Minibinder design against a DUF305 domain-containing protein

The target is a DUF305 domain-containing protein from Pseudomonadota.

Target sequence: MMKIQSLALILALSALPASAQAQGMHGGHSGHSTPAQTTQRVDTPATQAYRQANEAMHRNMDIVFSGDPDVDFVRGMIPHHQGAIDMANVALQHGKDEQVRKWATDVIREQEREIAEMRDWLKKKGVE

Starting binder: SNEEEIEELEGQISLAEILIEIKKELIAEGELSEDNEEEKEAKIRQYKAAIKEAKKLIAELRQ

This is the structural model for those sequences.
């Protein structure tokens, strides 16, 4: 218990912490065992991590629009890219297919670079 | 089960190894605005420490 929580904390800064959902957060997060989960819904640690990445992305993309279409594109695309990175982290943590792992690795590399450039652009324009 | 916990930790190791490689590539290509080279190297050290800890936990679970 304690060991898994410690590892999840160590890796939390790098990606969506799929381990946090898998471990047992089980104590507190047993809400996934709600009766509503009785259909074809797959409830593995990877599926839970993808769901959380998707939910976080949608929440973070709900920006307050400035009315400047360039600023609004950049402000919205940063969380969009982070969501793609979070999903790629899930694929690399849980997936085994070589081609899928290659695509996920490329997503992380390319979109980390773009996020940094987009944040720098916002900073230089004074609209962070 | 221990086997499930080991599989989880092995997955986290696999992810961390790839993140280290990505940070090394970004250092080699030059710095983007958010993380300077020192910050990227700090993240590499953090990932390496996480791998070391995960391997220790796996060894304990296999005893």
């Amino acid at each position: 218990m304690m060991k898994i929580q410690s590892l999840a904390l160590i890796l939390a800064l790098s990606a969506l912490p799929a381990s946090a959902q898998a471990q047992g957060m089980h104590g507190g997060h047993s809400g996934h065992s709600t009766p509503a989960q009785t259909t074809q819904r797959v409830d593995t640690p990877a599926t839970q991590a993808y769901r959380q990445a998707n939910e976080a992305m949608h929440r973070n993309m709900d920006i307050v629009f400035s009315g400047d279409p360039d600023v609004d594109f950049v402000r919205g695309m940063i969380p969009h890219h982070q969501g793609a990175i979070d999903m790629a982290n899930v694929a690399l943590q849980h997936g085994k297919d070589e081609q899928v792992r290659k695509w996920a690795t490329d997503v992380i590399r390319e979109q980390e670079r773009e996020i940094a450039e987009m944040r720098d652009w916002l900073k230089k324009k004074g609209v962070e | 089960s221990n086997e499930e916990e080991i599989e989880e930790l092995e997955g986290q190791i696999s992810l961390a190894e790839i993140l280290i490689e990505i940070k090394k590539e970004l250092i080699a290509e030059g710095e983007l605005s958010e993380d300077n080279e020192e910050e990227k190297e700090a993240k590499i050290r953090q990932y390496k420490a996480a791998i070391k800890e995960a391997k220790k936990l796996i060894a304990e679970l296999r005893q």

Every complex here is modeled and every binding outcome is predicted from those models, not measured.

1. The modeled complex suggests that E29->Q with E34->P leaves binding about the same as in the starting design. Binder E29 and E34 form salt bridges with target R113 and R119, respectively, and both replacements remove the charge. The mutant cannot be placed reliably, so its contacts offer no explanation. The starting design remains the current lead.

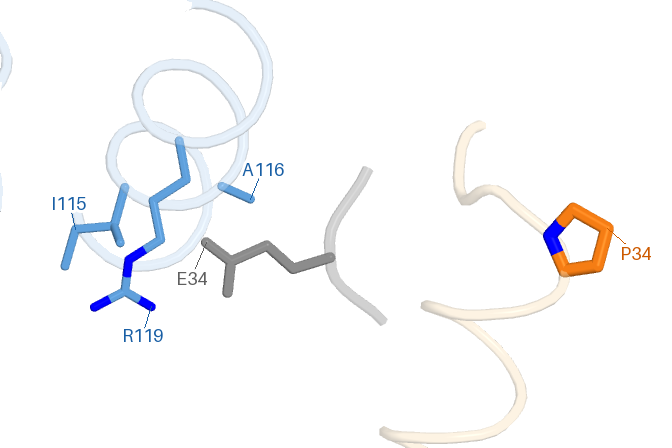
Binder E34->P, overlaid on the starting pose near target I115, A116 and R119, with the old side chain gray, the new one orange and target residues blue. Throughout, dashed lines are the polar contacts of just the one model drawn; the text follows the consensus of the predictions, so the two can differ.

2. The binder bearing S14->T and E25->W is predicted to stick to the target less well than the current lead. In the lead, binder S14 hydrogen-bonds to target R101, and E25 pairs with target R109. Tryptophan cannot keep that salt bridge, but the mutant's placement is uncertain and neither replacement can be blamed individually. Both are dropped.

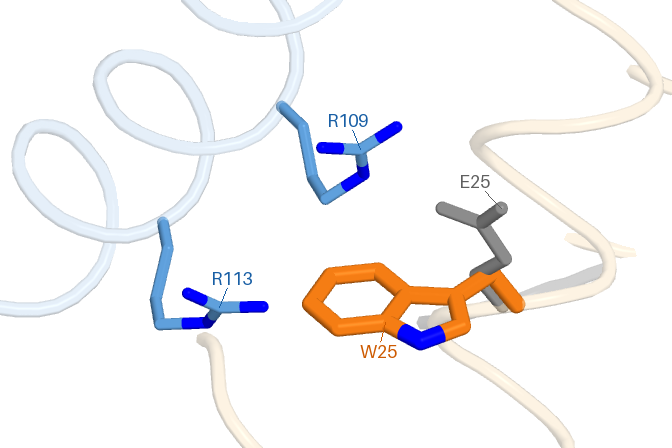
Binder E25->W, overlaid on the starting pose near target R109 and R113.

3. The L19->H mutant is set against the current lead, and its predicted binding is far superior. On the binder's first helix, histidine keeps leucine's packing against target I108 and adds a hydrogen bond to target N89, which probably suits this partly polar patch. The binder shifts: its K23 and L26 gain packing against target E112 and its S33 bonds to target D120, while contacts with target R101 and T105 lapse. This becomes the current lead.

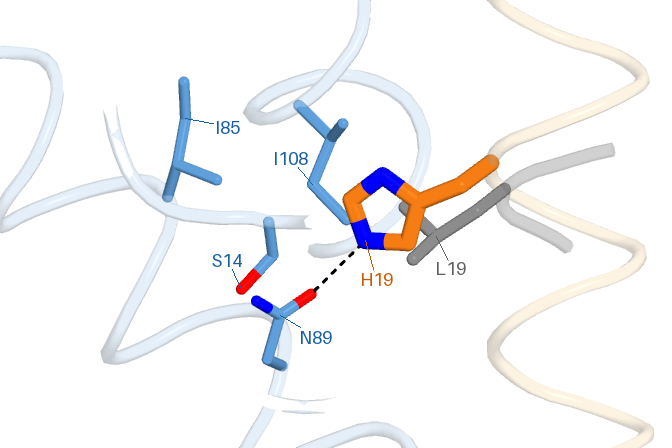
Binder L19->H with target S14, I85, N89 and I108.

4. Modeling suggests that N36->H loosens binding relative to the current lead. Early in the second helix, histidine retains asparagine's hydrogen bonds to target D120 and the backbone of target A116. The cost may lie elsewhere, as binder L15, K23 and S33 each lose an interaction, with target Q93, E112 and D120 respectively. N36 stays.

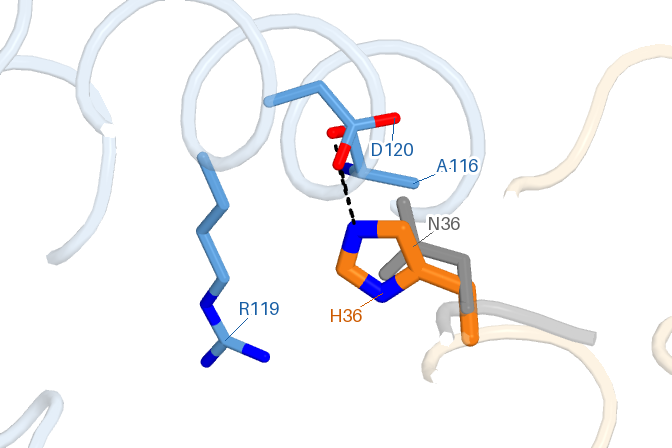
Binder N36->H with target A116, R119 and D120.

5. With S33->R, the binder is expected to hold the target less well than the current lead. This loop residue trades its hydrogen bond to target D120 for a salt bridge, but also brings positive charge close to target K123. Binder N36 loses its hold on target A116. Repulsion and the disturbed neighbor plausibly outweigh the new bridge, and S33 stays.

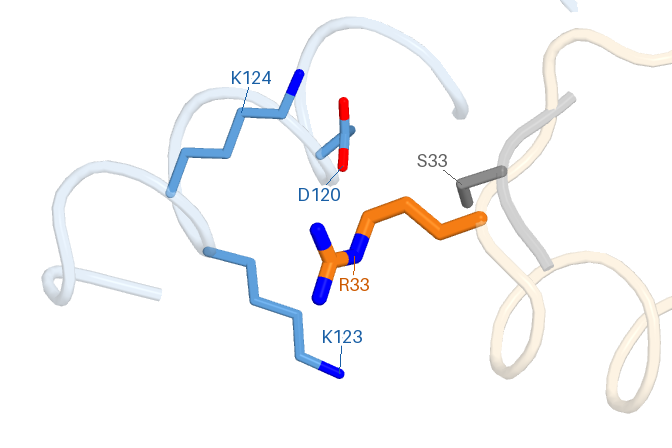
Binder S33->R with target D120, K123 and K124.

6. The H19->N mutant is compared with the current lead, and its computed binding is inferior. Asparagine still hydrogen-bonds to target N89 but no longer rests against target I108. Leucine offers only the packing and asparagine only the bond, so histidine's advantage seems to be doing both. H19 is retained.

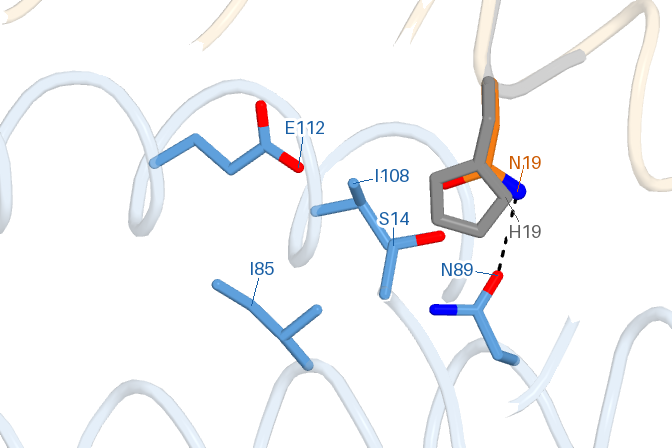
Binder H19->N with target I85, N89, I108 and E112.

7. The model suggests that L26->F greatly loosens binding versus the current lead. Either side chain lies against target E112 and R113, but with phenylalanine the binder shifts. Its first helix gains polar contacts with target Q93, K96 and R101, while binder L15 and K23 lose some packing and S33 releases target D120. The ring may be too bulky here, and L26 stays.

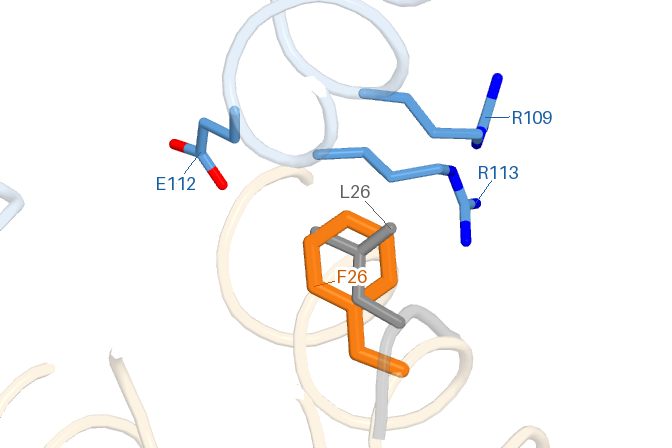
Binder L26->F with target R109, E112 and R113.

8. The binder bearing E5->Q is predicted to stick about as well as the current lead. Binder E5 has no lasting contact with the target, and glutamine only grazes target I4, consistent with a peripheral position. Binder L15 loses contact with target Q93 at no evident cost. The lead is unchanged.

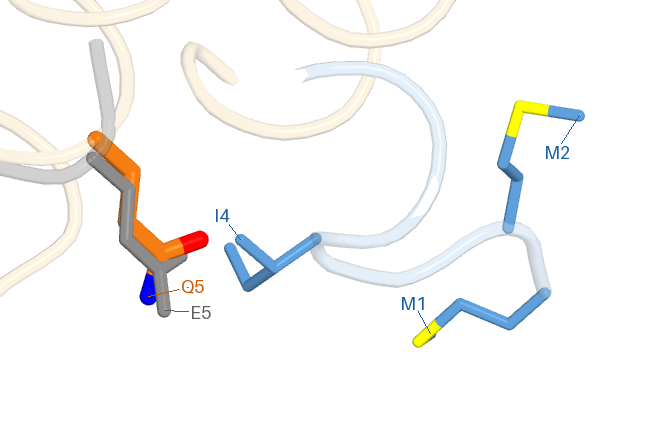
Binder E5->Q with target M1, M2 and I4.

9. Set against the current lead, the mutant with L26->F and Y47->D shows far inferior predicted binding. On the second helix, binder Y47 rests on target L13 and hydrogen-bonds to the backbone of target L13 and S14, and the short aspartate keeps none of this. The binder shifts and its K23 loses the salt bridge to target E112. Since L26->F alone is already very costly, the share due to Y47->D is unclear. Neither is kept.

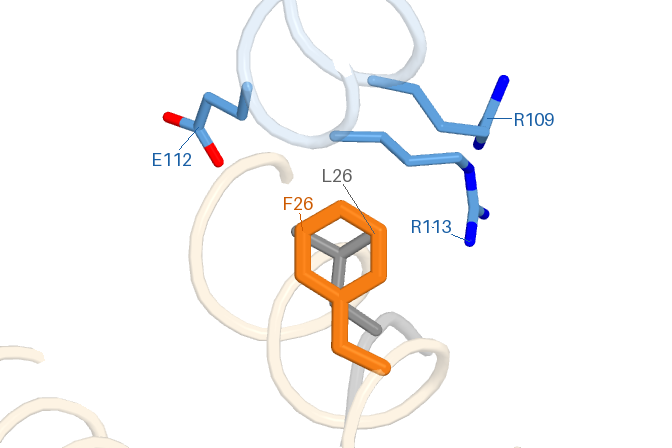
Binder L26->F in mutant 9, with target R109, E112 and R113.

10. The modeled complex suggests that I18->V with L26->F binds much more loosely than the current lead. Valine keeps the contact with target L92 and adds T105, while phenylalanine adds target R109. Yet the binder again shifts, losing its links from K23 to target E112 and from S33 to target D120. The resemblance to mutant 7 points toward L26->F. Both are dropped.

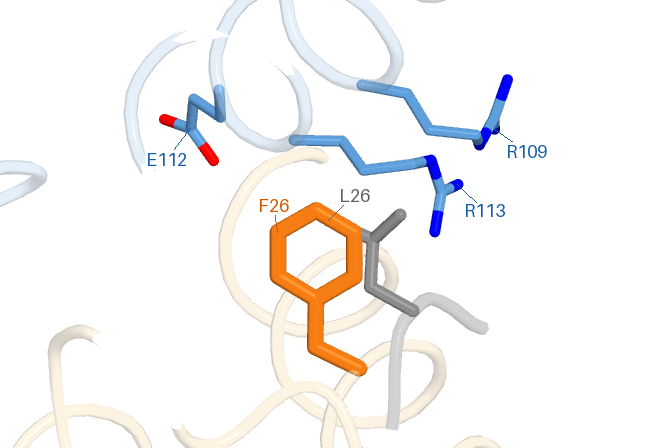
Binder L26->F in mutant 10, with target R109, E112 and R113.

11. The binder bearing K40->F and A42->S is predicted to stick better than the current lead. On the second helix, K40 gives up packing and a salt bridge with target E112, and phenylalanine merely brushes target A116. Binder position 42 makes no consistent contact before or after. The contacts do not explain the gain, and neither replacement can be credited alone. Both join H19 in the current lead.

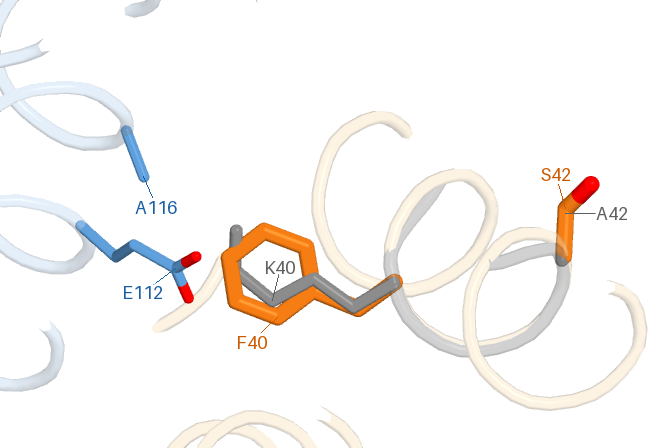
Binder K40->F and A42->S with target E112 and A116.

12. The mutant with L15->A and L26->F is set against this new lead, and its computed binding is far inferior. Binder L15 nestles among target N89, L92 and Q93, whereas alanine hardly reaches the last two. At binder position 26, packing moves from target E112 and R113 to R109 and R113. Either change could contribute, and neither is kept.

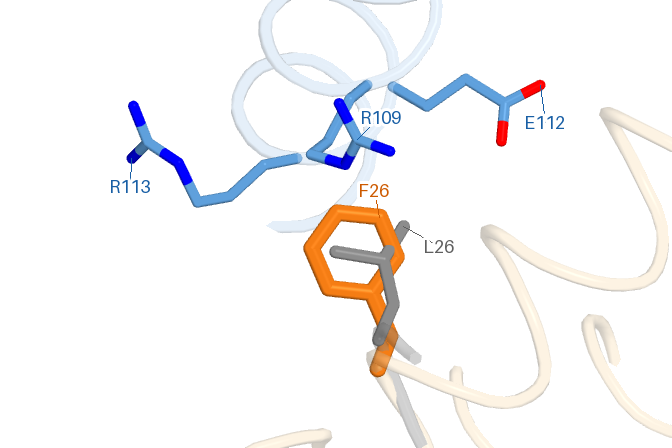
Binder L26->F in mutant 12, with target R109, E112 and R113.

13. Modeling suggests that I18->V with L26->F sharply loosens binding on the current lead too. Binder I18 sits against target L92, but the smaller valine now only skims L92 and T105. Phenylalanine again exchanges target E112 for R109. Thinner packing at position 18 may compound a poor fit at 26, and the lead stands.

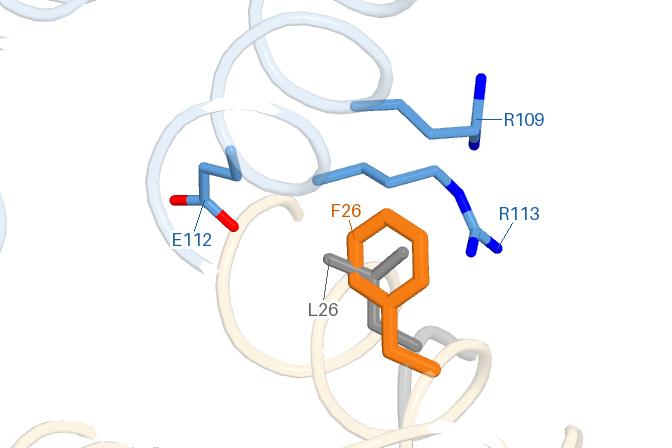
Binder L26->F in mutant 13, with target R109, E112 and R113.

14. Carrying L26->F and Y47->D, the binder is expected to hold the target far less well than the current lead. Phenylalanine lies against target R109 and R113, and aspartate loses tyrosine's contacts with target L13 and S14. The binder shifts, and its K43 and Q46 also let go of target L13, suggesting that this stretch of the second helix loses its footing. Both replacements are dropped.

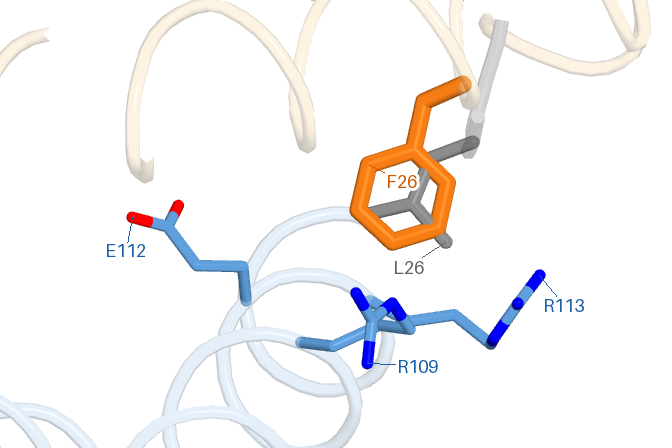
Binder L26->F in mutant 14, with target R109, E112 and R113.

15. The single L15->A mutant is compared with the current lead, and its predicted binding is inferior. Alanine loses target N89 and scarcely meets L92 and Q93, and binder L26 comes off target E112. New contacts elsewhere, with target R101, T105 and E112, apparently cannot replace the lost packing. L15 stays.

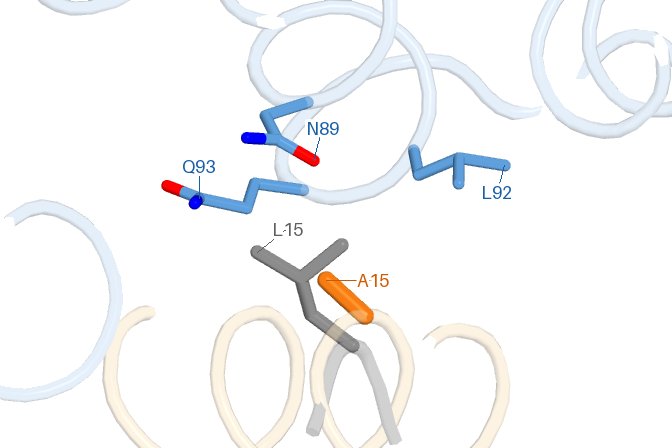
Binder L15->A with target N89, L92 and Q93.

16. The modeled complex suggests that L26->F alone loosens binding versus the current lead. The ring again trades target E112 for R109, and new hydrogen bonds elsewhere to target Q93 and E112 do not appear to compensate. The loss is smaller than in mutants 12 to 14, implying that L15->A, I18->V and Y47->D each add a cost there. L26 stays.

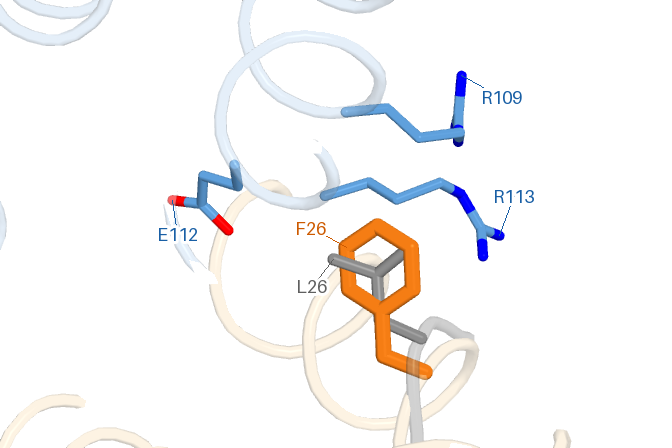
Binder L26->F in mutant 16, with target R109, E112 and R113.

The best design is mutant 11, which carries L19->H, K40->F and A42->S. Its interface is modeled with confidence, and it is predicted to bind far better than the starting design.

Final binder: SNEEEIEELEGQISLAEIHIEIKKELIAEGELSEDNEEEFESKIRQYKAAIKEAKKLIAELRQ

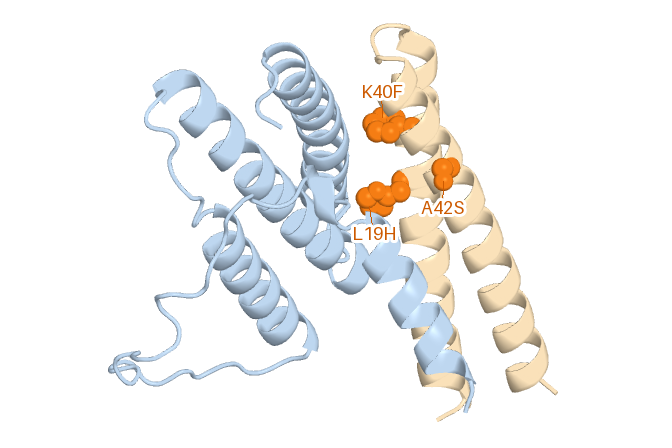
The final complex, with the target pale blue, the binder pale orange and the side chains that differ from the start as orange spheres.

The predictions favor a first helix that lays aliphatic side chains along the target: L15 and I18 at target L92, I22 at I108 and R109, and L26 at E112 and R113. Binder position 19 does best with histidine, which both packs against target I108 and bonds to N89. Complementary charges accompany this packing, with binder K23, E25 and E29 facing target E112, R109 and R113, though none is tested alone and the E29 charge may be dispensable.

Beyond that helix, the models prefer compact polar residues, S33 and N36, near target D120, while binder D35 and E39 pair with target K123 and R119. They favor F40 and S42 as a pair, for unclear reasons, and probably a tyrosine at 47 that can both pack and bond at target L13 and S14. They argue against phenylalanine at binder position 26, arginine at 33, histidine at 36 and alanine at 15, and more tentatively against valine at 18 and aspartate at 47.